The binder covered a patch of β-strands and bordering loops on a VOC family protein from Phycisphaerae, a surface that mixed aromatic and aliphatic side chains with charged ones.

Target sequence: MKCTHIALQVRDIDRTIAFYERYCGMRVIHERKDAFRVVWLGWGEDPPRFALVLLGKDYQENRPPEYQHIGLAVDSRAEVDEIAARARSHGLEVIWPPQDAGPIVGYFCGLRDPDGNMIEFSYGQRLG

Starting binder sequence: SIPEDERKLAELQREKQRLERAYEEAERSGAPESRLSKLRSDLHNNAYMQANYQARIRRARAAQ

A model of the two together, with the target as the first chain:
């Protein structure tokens, strides 16, 4: 099995696009507007190996569960620090400040997207 | 409350140390990858719990 996509209902698609473009290096790779707007974000691979799907369907106010998150690997500790610094310069709270949690977990920070989903940016994380 | 959250954080820090020791021992003894993978998952979850308690304490202190 492979994970090909995650779909999120979001309050404001354009705000969410801006977040993932700015902090995750993603871009719009596909868009539809039928009964409601749907946007696919990816990293520009051809063909895409993964897409984050944004659904402009009526958003109900929820907070994601406290420990729910999406983890993205970055290439250096400096990149973790740069992401956090960029968030601070835009007035975005850095929920998990850059921190070193040891050789298994690595060096990471965390931001919330406009709908409160936690996005982890990590360097040196050992998954398996 | 801040004191309760600080106690929880201290418990998580002690548990991290136990998990790190368990991982080192499992690695040294040649434990199966399934065992090592679970210990890595436990360490990841511990780190996120600590990060969230730290964030809660920071917000509570800023609100005082």
């Amino acid at each position: 099995m492979k994970c090909t996509h995650i779909a999120l209902q979001v309050r404001d698609i354009d705000r969410t696009i801006a977040f993932y473009e700015r902090y995750c290096g993603m871009r719009v790779i596909h868009e539809r507007k039928d009964a409601f707007r749907v946007v696919w974000l990816g990293w520009g691979e051809d063909p895409p190996r993964f897409a984050l799907v944004l659904l402009g369907k009526d958003y109900q106010e929820n907070r994601p569960p406290e420990y729910q998150h999406i983890g993205l690997a970055v290439d250096s500790r400096a990149e973790v620090d740069e992401i956090a610094a960029r968030a601070r310069s835009h007035g975005l709270e850095v929920i998990w400040p850059p921190q070193d949690a040891g050789p298994i977990v690595g060096y990471f920070c965390g931001l919330r997207d406009p709908d409160g989903n936690m996005i982890e940016f990590s360097y040196g994380q050992r998954l398996g | 409350s801040i004191p309760e959250d600080e106690r929880k954080l201290a418990e998580l820090q002690r548990e991290k140390q136990r998990l790190e020791r368990a991982y080192e021992e499992a690695e040294r003894s040649g434990a199966p990858e399934s065992r090592l993978s679970k210990l890595r998952s436990d360490l990841h979850n511990n780190a996120y719990m600590q990060a969230n308690y730290q964030a809660r304490i920071r917000r509570a202190r800023a609100a005082q």

The binder was a 64-residue miniprotein whose second helix made most of the contacts. Every structure and outcome here came from computer prediction, and none was measured. Each design was made from the best one so far, called the working design, and compared with it.

The first replacement was N52S, in the binder's second helix. Asn52 lay against the target's Glu66, Tyr67 and Trp96, hydrogen bonding to Trp96 and the Glu66 backbone. The design ranked about the same, and the starting sequence was retained. Serine still touched Glu66 and kept the bond to Trp96, which suggested that a small hydroxyl could do the essential work.

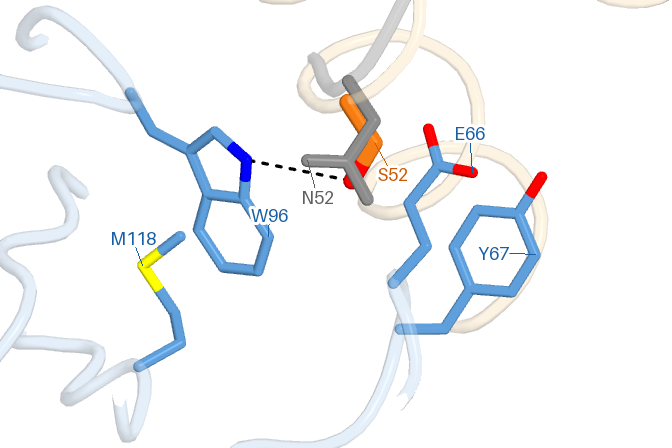
N52S beside the target's Glu66, Tyr67 and Trp96, with the old side chain gray, the new one orange and target residues blue. Here and below, any dashes link polar atoms that lie close in one sampled model; the text follows the consensus of the predictions, so the two can differ.

N45F put an aromatic ring on the same helix, where Asn45 had no steady contact with the target. Predicted binding was essentially unchanged, and the replacement was not kept. The ring found no lasting partner either, although the binder's Arg40 gained a hydrogen bond to the backbone of the target's Leu127.

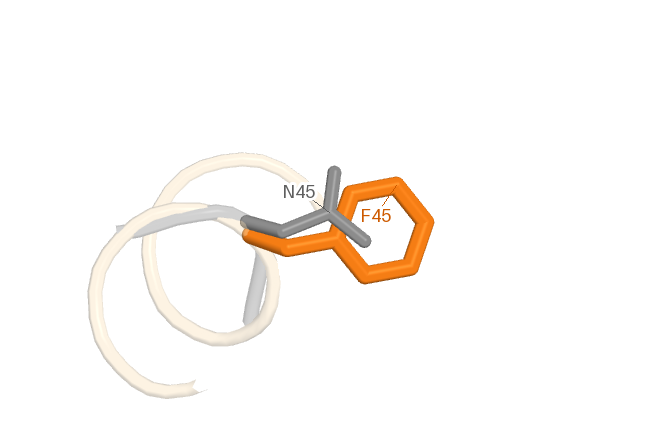
N45F, with no target residue near enough to draw.

A51L enlarged the binder's Ala51, whose methyl group rested on the target's Trp96 and Phe108. This was predicted to weaken binding. The complex could no longer be modelled with confidence, perhaps because leucine needed more room than the two rings allowed.

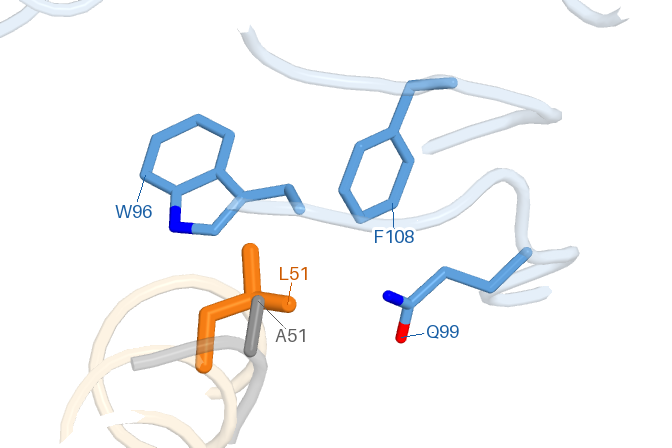
A51L with the target's Trp96, Gln99 and Phe108.

The binder's His44 touched the target's Val105 and Gln125 and hydrogen bonded to the backbone of Arg126. Replacing it through H44I left the ranking about level, so histidine stayed. Isoleucine preserved the packing but could not form the hydrogen bond. The binder's Arg40 bonded to that backbone instead, possibly offsetting the loss.

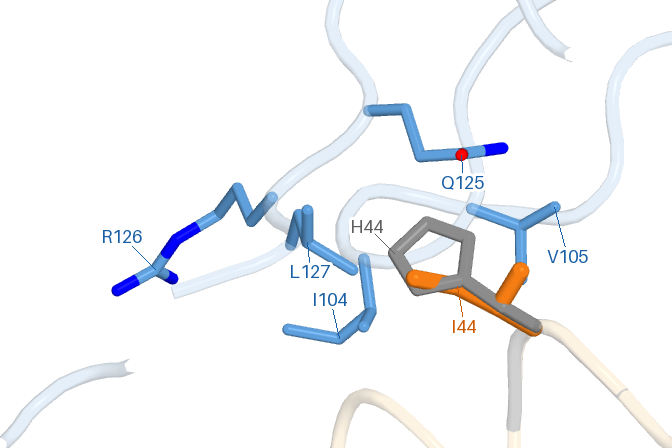
H44I near the target's Val105, Gln125 and Arg126, with the old binder laid onto the new pose.

The next design combined K16M and R40Y. Lys16, in the first helix, only grazed the target's Ala101 and Gly102, while Arg40, in the second, lay against Ile104, Arg126 and Gly128, close to the like charge of Arg126. The pair ranked worse and gave no reliable binding geometry. Removing a possible repulsion was apparently not enough, but neither replacement was tried alone, so the loss could not be assigned to either.

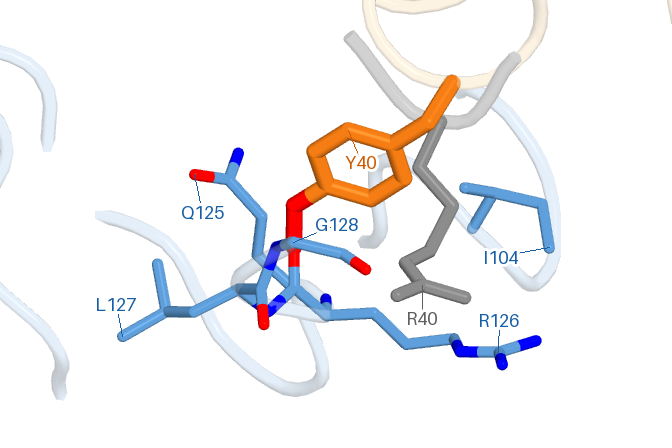
R40Y with the target's Ile104, Arg126 and Gly128.

Q17R added a positive charge to the first helix, at a glutamine with no persistent target contact. It made little difference to predicted binding and was set aside. The arginine likewise stayed clear of the target.

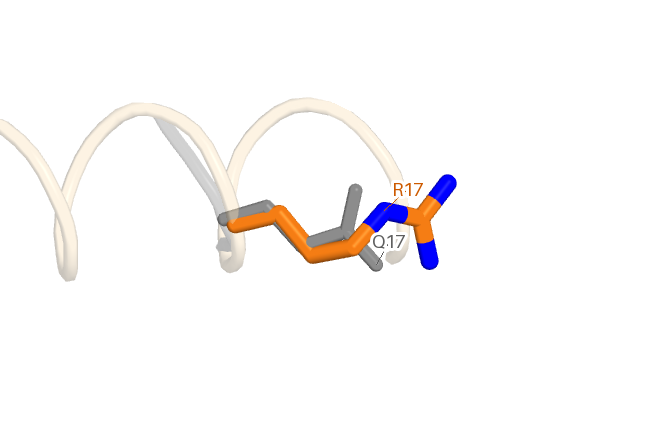
Q17R, with no target residue within drawing range.

Near the end of the second helix, R59L replaced an arginine that just brushed the target's Glu93 and Ile95. The design ranked alongside the working design without displacing it. Leucine made no steady contact, so the arginine had probably contributed little in this pose.

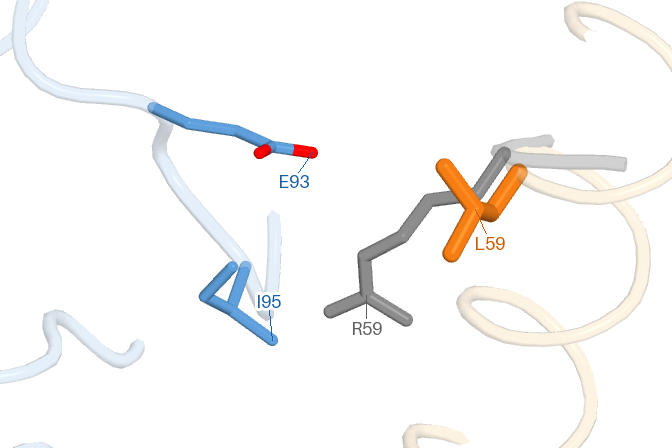
R59L with the target's Glu93 and Ile95.

N45F and N52S were then made together, replacing one asparagine that lacked a steady partner and another that bonded to the target's Glu66 backbone and Trp96. The combination was predicted to improve binding and became the working design. The binder shifted, and its Phe45 now nestled among the target's Phe36, Val38, Trp40, Leu55 and Tyr67, a hydrophobic cluster well suited to an aromatic ring. Its Ser52 touched the target's Pro65 and still bonded to Trp96, while its Glu15 gained a salt bridge to the target's Arg32.

Neither replacement had helped alone, so the gain belonged to the pair. The smaller residue at position 52 may have let the helix settle where the ring could reach the cluster.

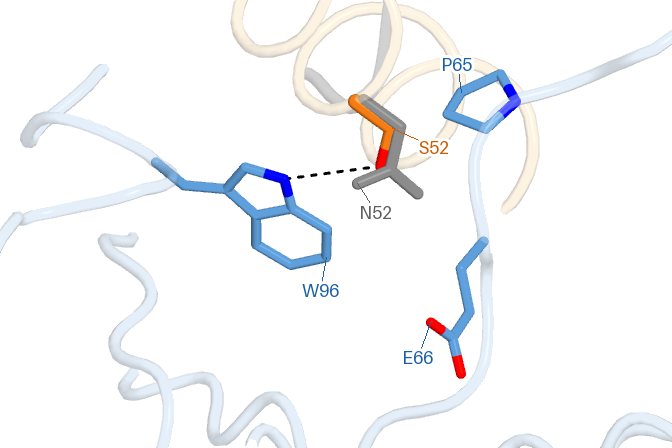
N52S near the target's Pro65, Glu66 and Trp96, with the old binder laid onto the new pose.

Y48R changed the middle of the interface. The binder's Tyr48 contacted the target's His5, Tyr67, His69, Trp96, Phe108 and Glu120, and hydrogen bonded to Glu120. The replacement was predicted to impair binding and was dropped. Arginine reached only Tyr67, His69 and Trp96 and formed no salt bridge with Glu120. In this setting, it seemed to give up the ring's packing while leaving its own charge unpaired.

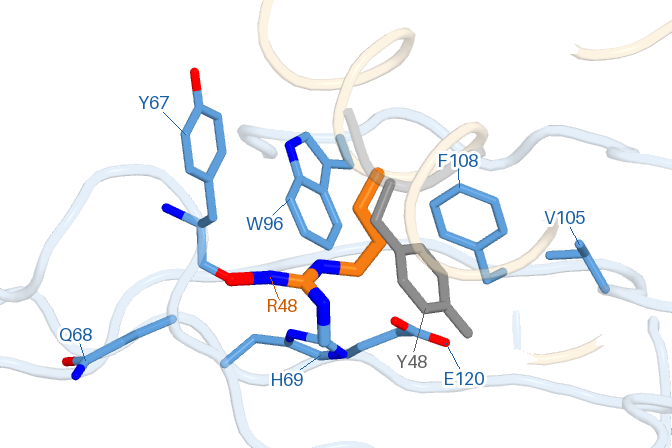
Y48R among the target's Tyr67, His69, Trp96, Phe108 and Glu120.

Farther along the helix, Y53Q replaced a tyrosine lying against the target's Pro65. The design ranked far worse, and no dependable pose emerged. Aromatic rings stack well on proline, and glutamine probably could not supply that flat surface, although this contact alone hardly explained so large a loss.

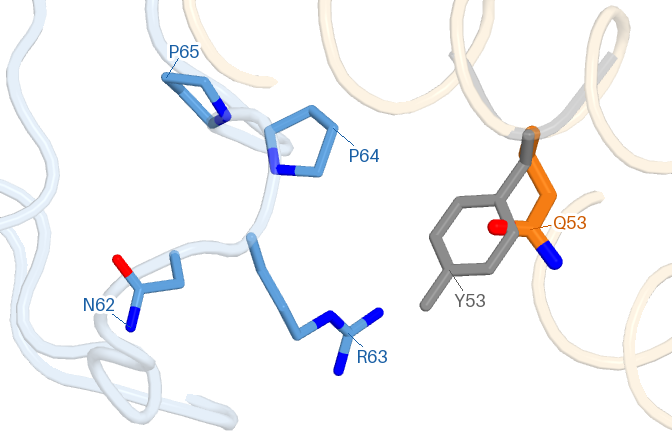
Y53Q beside the target's Pro64 and Pro65.

A51I placed a β-branched side chain where the binder's alanine met the target's Trp96 and Phe108. Binding was predicted to weaken sharply, and the binder could not be placed with confidence. As with leucine, crowding was the likely cause, perhaps aggravated by bulk so close to the helix backbone.

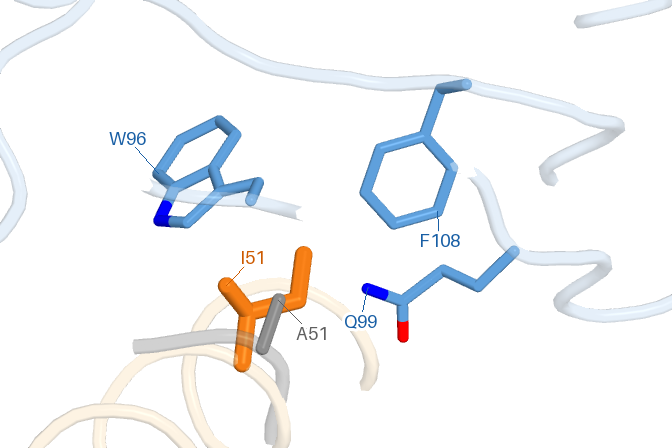
A51I with the target's Trp96, Gln99 and Phe108.

Y48A removed the binder ring that lay among the target's aromatic residues and bonded to Glu120. This design ranked below the working design. Alanine only skimmed the target's His69 and Trp96, and the binder's Ser52 lost its hydrogen bond to Trp96. The site appeared to need a side chain long enough to fill it.

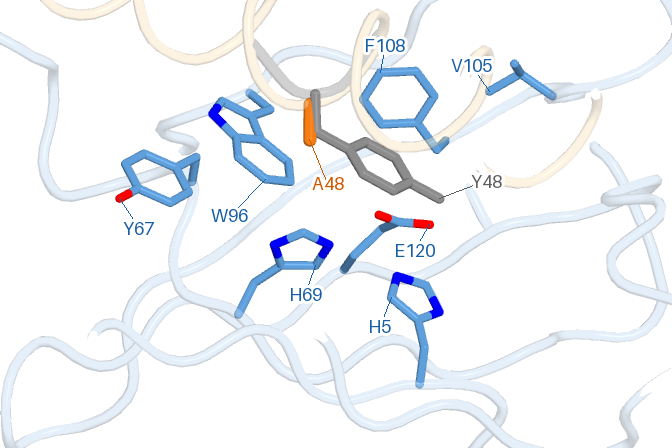
Y48A with the target's His69, Trp96, Phe108 and Glu120.

Earlier in the second helix, K38S shortened a lysine that leaned on the target's His30. It was predicted to strengthen binding and was carried forward. Serine kept the contact and added hydrogen bonds to His30 through both its side chain and its backbone, while the binder's His44 gained one to the backbone of the target's Ile104. A short hydroxyl probably paired with the histidine more readily than a long, flexible lysine.

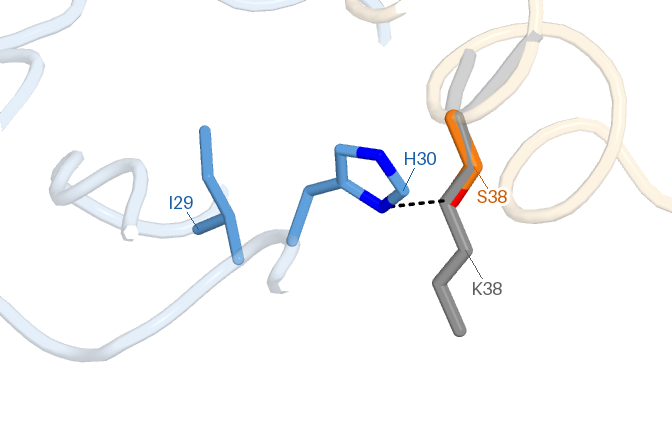
K38S beside the target's Ile29 and His30.

D42E lengthened the binder's Asp42, which hydrogen bonded to the target's His30 and formed a salt bridge with Arg32. The ranking hardly moved, and aspartate was retained. Glutamate kept both interactions and added some packing, but the binder's Phe45 lost touch with the target's Leu55. The negative charge seemed to matter more than its exact reach.

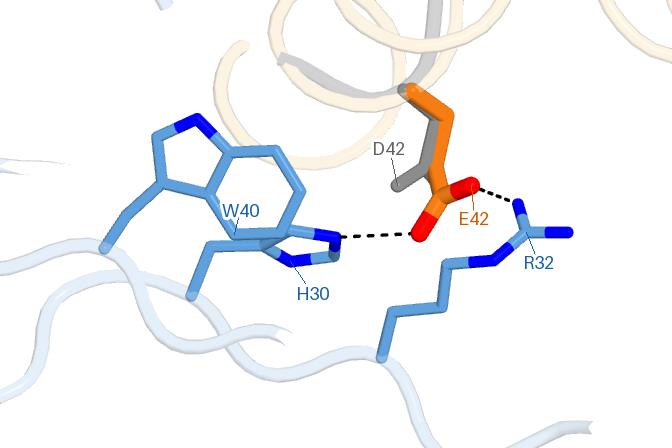
D42E with the target's His30, Arg32 and Trp40.

H44N was made next. By this stage the binder's His44 touched the target's Val105, Gln125 and Leu127 and bonded to the backbones of Ile104 and Arg126. The design ranked better and became the working design. Asparagine touched fewer residues, but it kept the bond to the Arg126 backbone and added one to Gln125. Its compact amide may have matched this polar edge better than histidine did, offering hydrogen bonds that isoleucine could not.

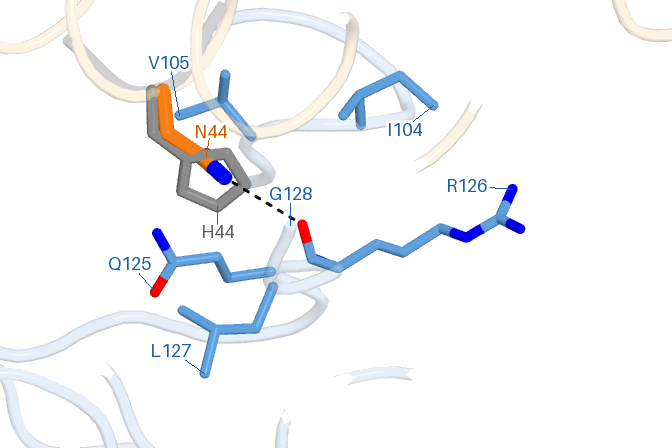
H44N with the target's Val105, Gln125 and Arg126.

Y48R was tried again, now in a binder carrying Ser38 and Asn44. Here Tyr48 packed against the same target residues as before and hydrogen bonded to both Glu120 and Gln125. This time the replacement was predicted to improve binding, and it was kept. Arginine lay against the target's Tyr67, Trp96 and Phe108 and formed the salt bridge with Glu120 that had been missing earlier.

Aromatic rings make favorable neighbors for a guanidinium group, and with its charge paired, arginine plausibly suited the site better than tyrosine. The reversal depended on K38S, H44N or both. Position 44 lay one helical turn away, so its smaller side chain may have let the arginine settle differently.

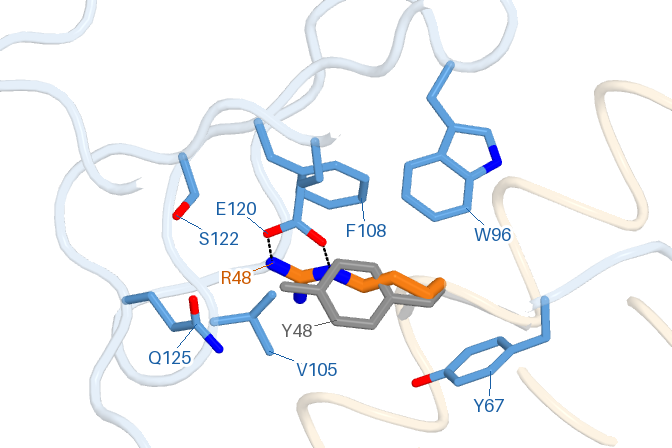
Y48R among the target's Tyr67, Trp96, Phe108 and Glu120.

S41G removed the side chain of the binder's Ser41, which fitted against the target's His30, Trp40 and Gly128 and hydrogen bonded to the Gly128 backbone. A large loss of binding was predicted. Glycine retained only a glancing contact with Gly128, and the binder's Ser37 also lost its contact there. Serine had probably anchored the end of the target chain, and glycine may also have loosened the helix.

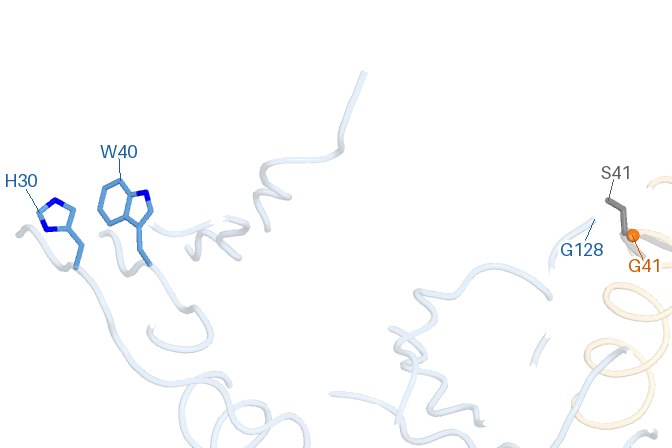
S41G with the target's His30, Trp40 and Gly128.

In the first helix, E20I exchanged a glutamate with no steady target contact for a hydrophobic residue. Predicted binding stayed about the same, and the replacement was not adopted. Isoleucine found no lasting surface to pack against.

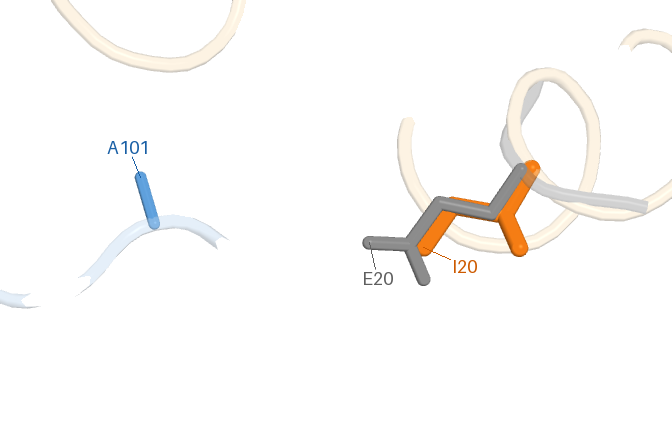
E20I near the target's Ala101.

A51K introduced a long, charged side chain where the binder's Ala51 sat against the target's Trp96 and Phe108. The design ranked far worse and yielded no trustworthy pose. Since leucine and isoleucine had also been unfavorable, size was the likeliest shared cause, with burial of a charge a possible further cost.

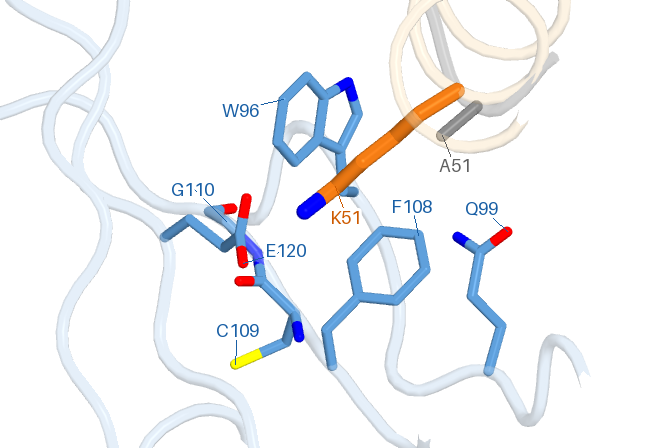
A51K near the target's Trp96, Phe108 and Glu120, with the variant laid onto the earlier design's pose.

The best design overall carried K38S, H44N, N45F, Y48R and N52S. It ranked far better than the starting binder, and its interface was predicted with confidence.

Final binder sequence: SIPEDERKLAELQREKQRLERAYEEAERSGAPESRLSSLRSDLNFNARMQASYQARIRRARAAQ

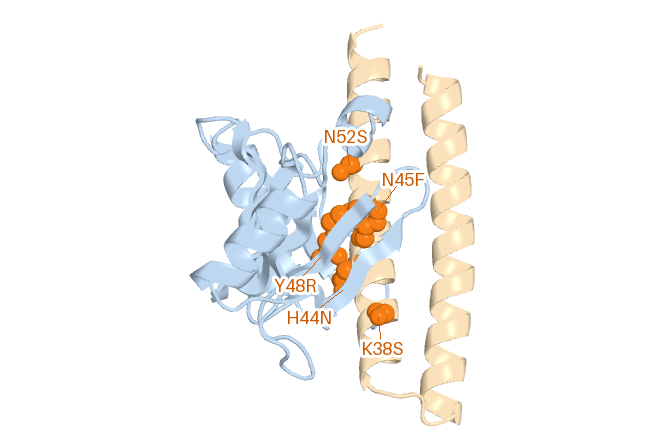
The final complex, with the target pale blue, the binder pale orange and the side chains that differ from the start shown as orange spheres.

For this target, the predictions favored an interface carried by the binder's second helix. At its center, they favored an aromatic ring at position 45 for the hydrophobic cluster around the target's Phe36 and Trp40, together with a small serine at 52 bonding to the target's Trp96. Position 48 called for a long side chain with a polar tip for the target's Glu120, and arginine surpassed tyrosine only with Ser38 and Asn44 present. Alanine was preferred at 51, against the target's Trp96 and Phe108, and tyrosine at 53, against its Pro65.

Earlier in the helix, the predictions favored short polar residues: serine at 38 for the target's His30, serine at 41 for its Gly128, an acidic residue at 42 for its Arg32, and asparagine at 44 for its Gln125 and the Arg126 backbone. They argued against bulk at 51, against stripping the side chain from 41 or 48, and against giving up the ring at 53.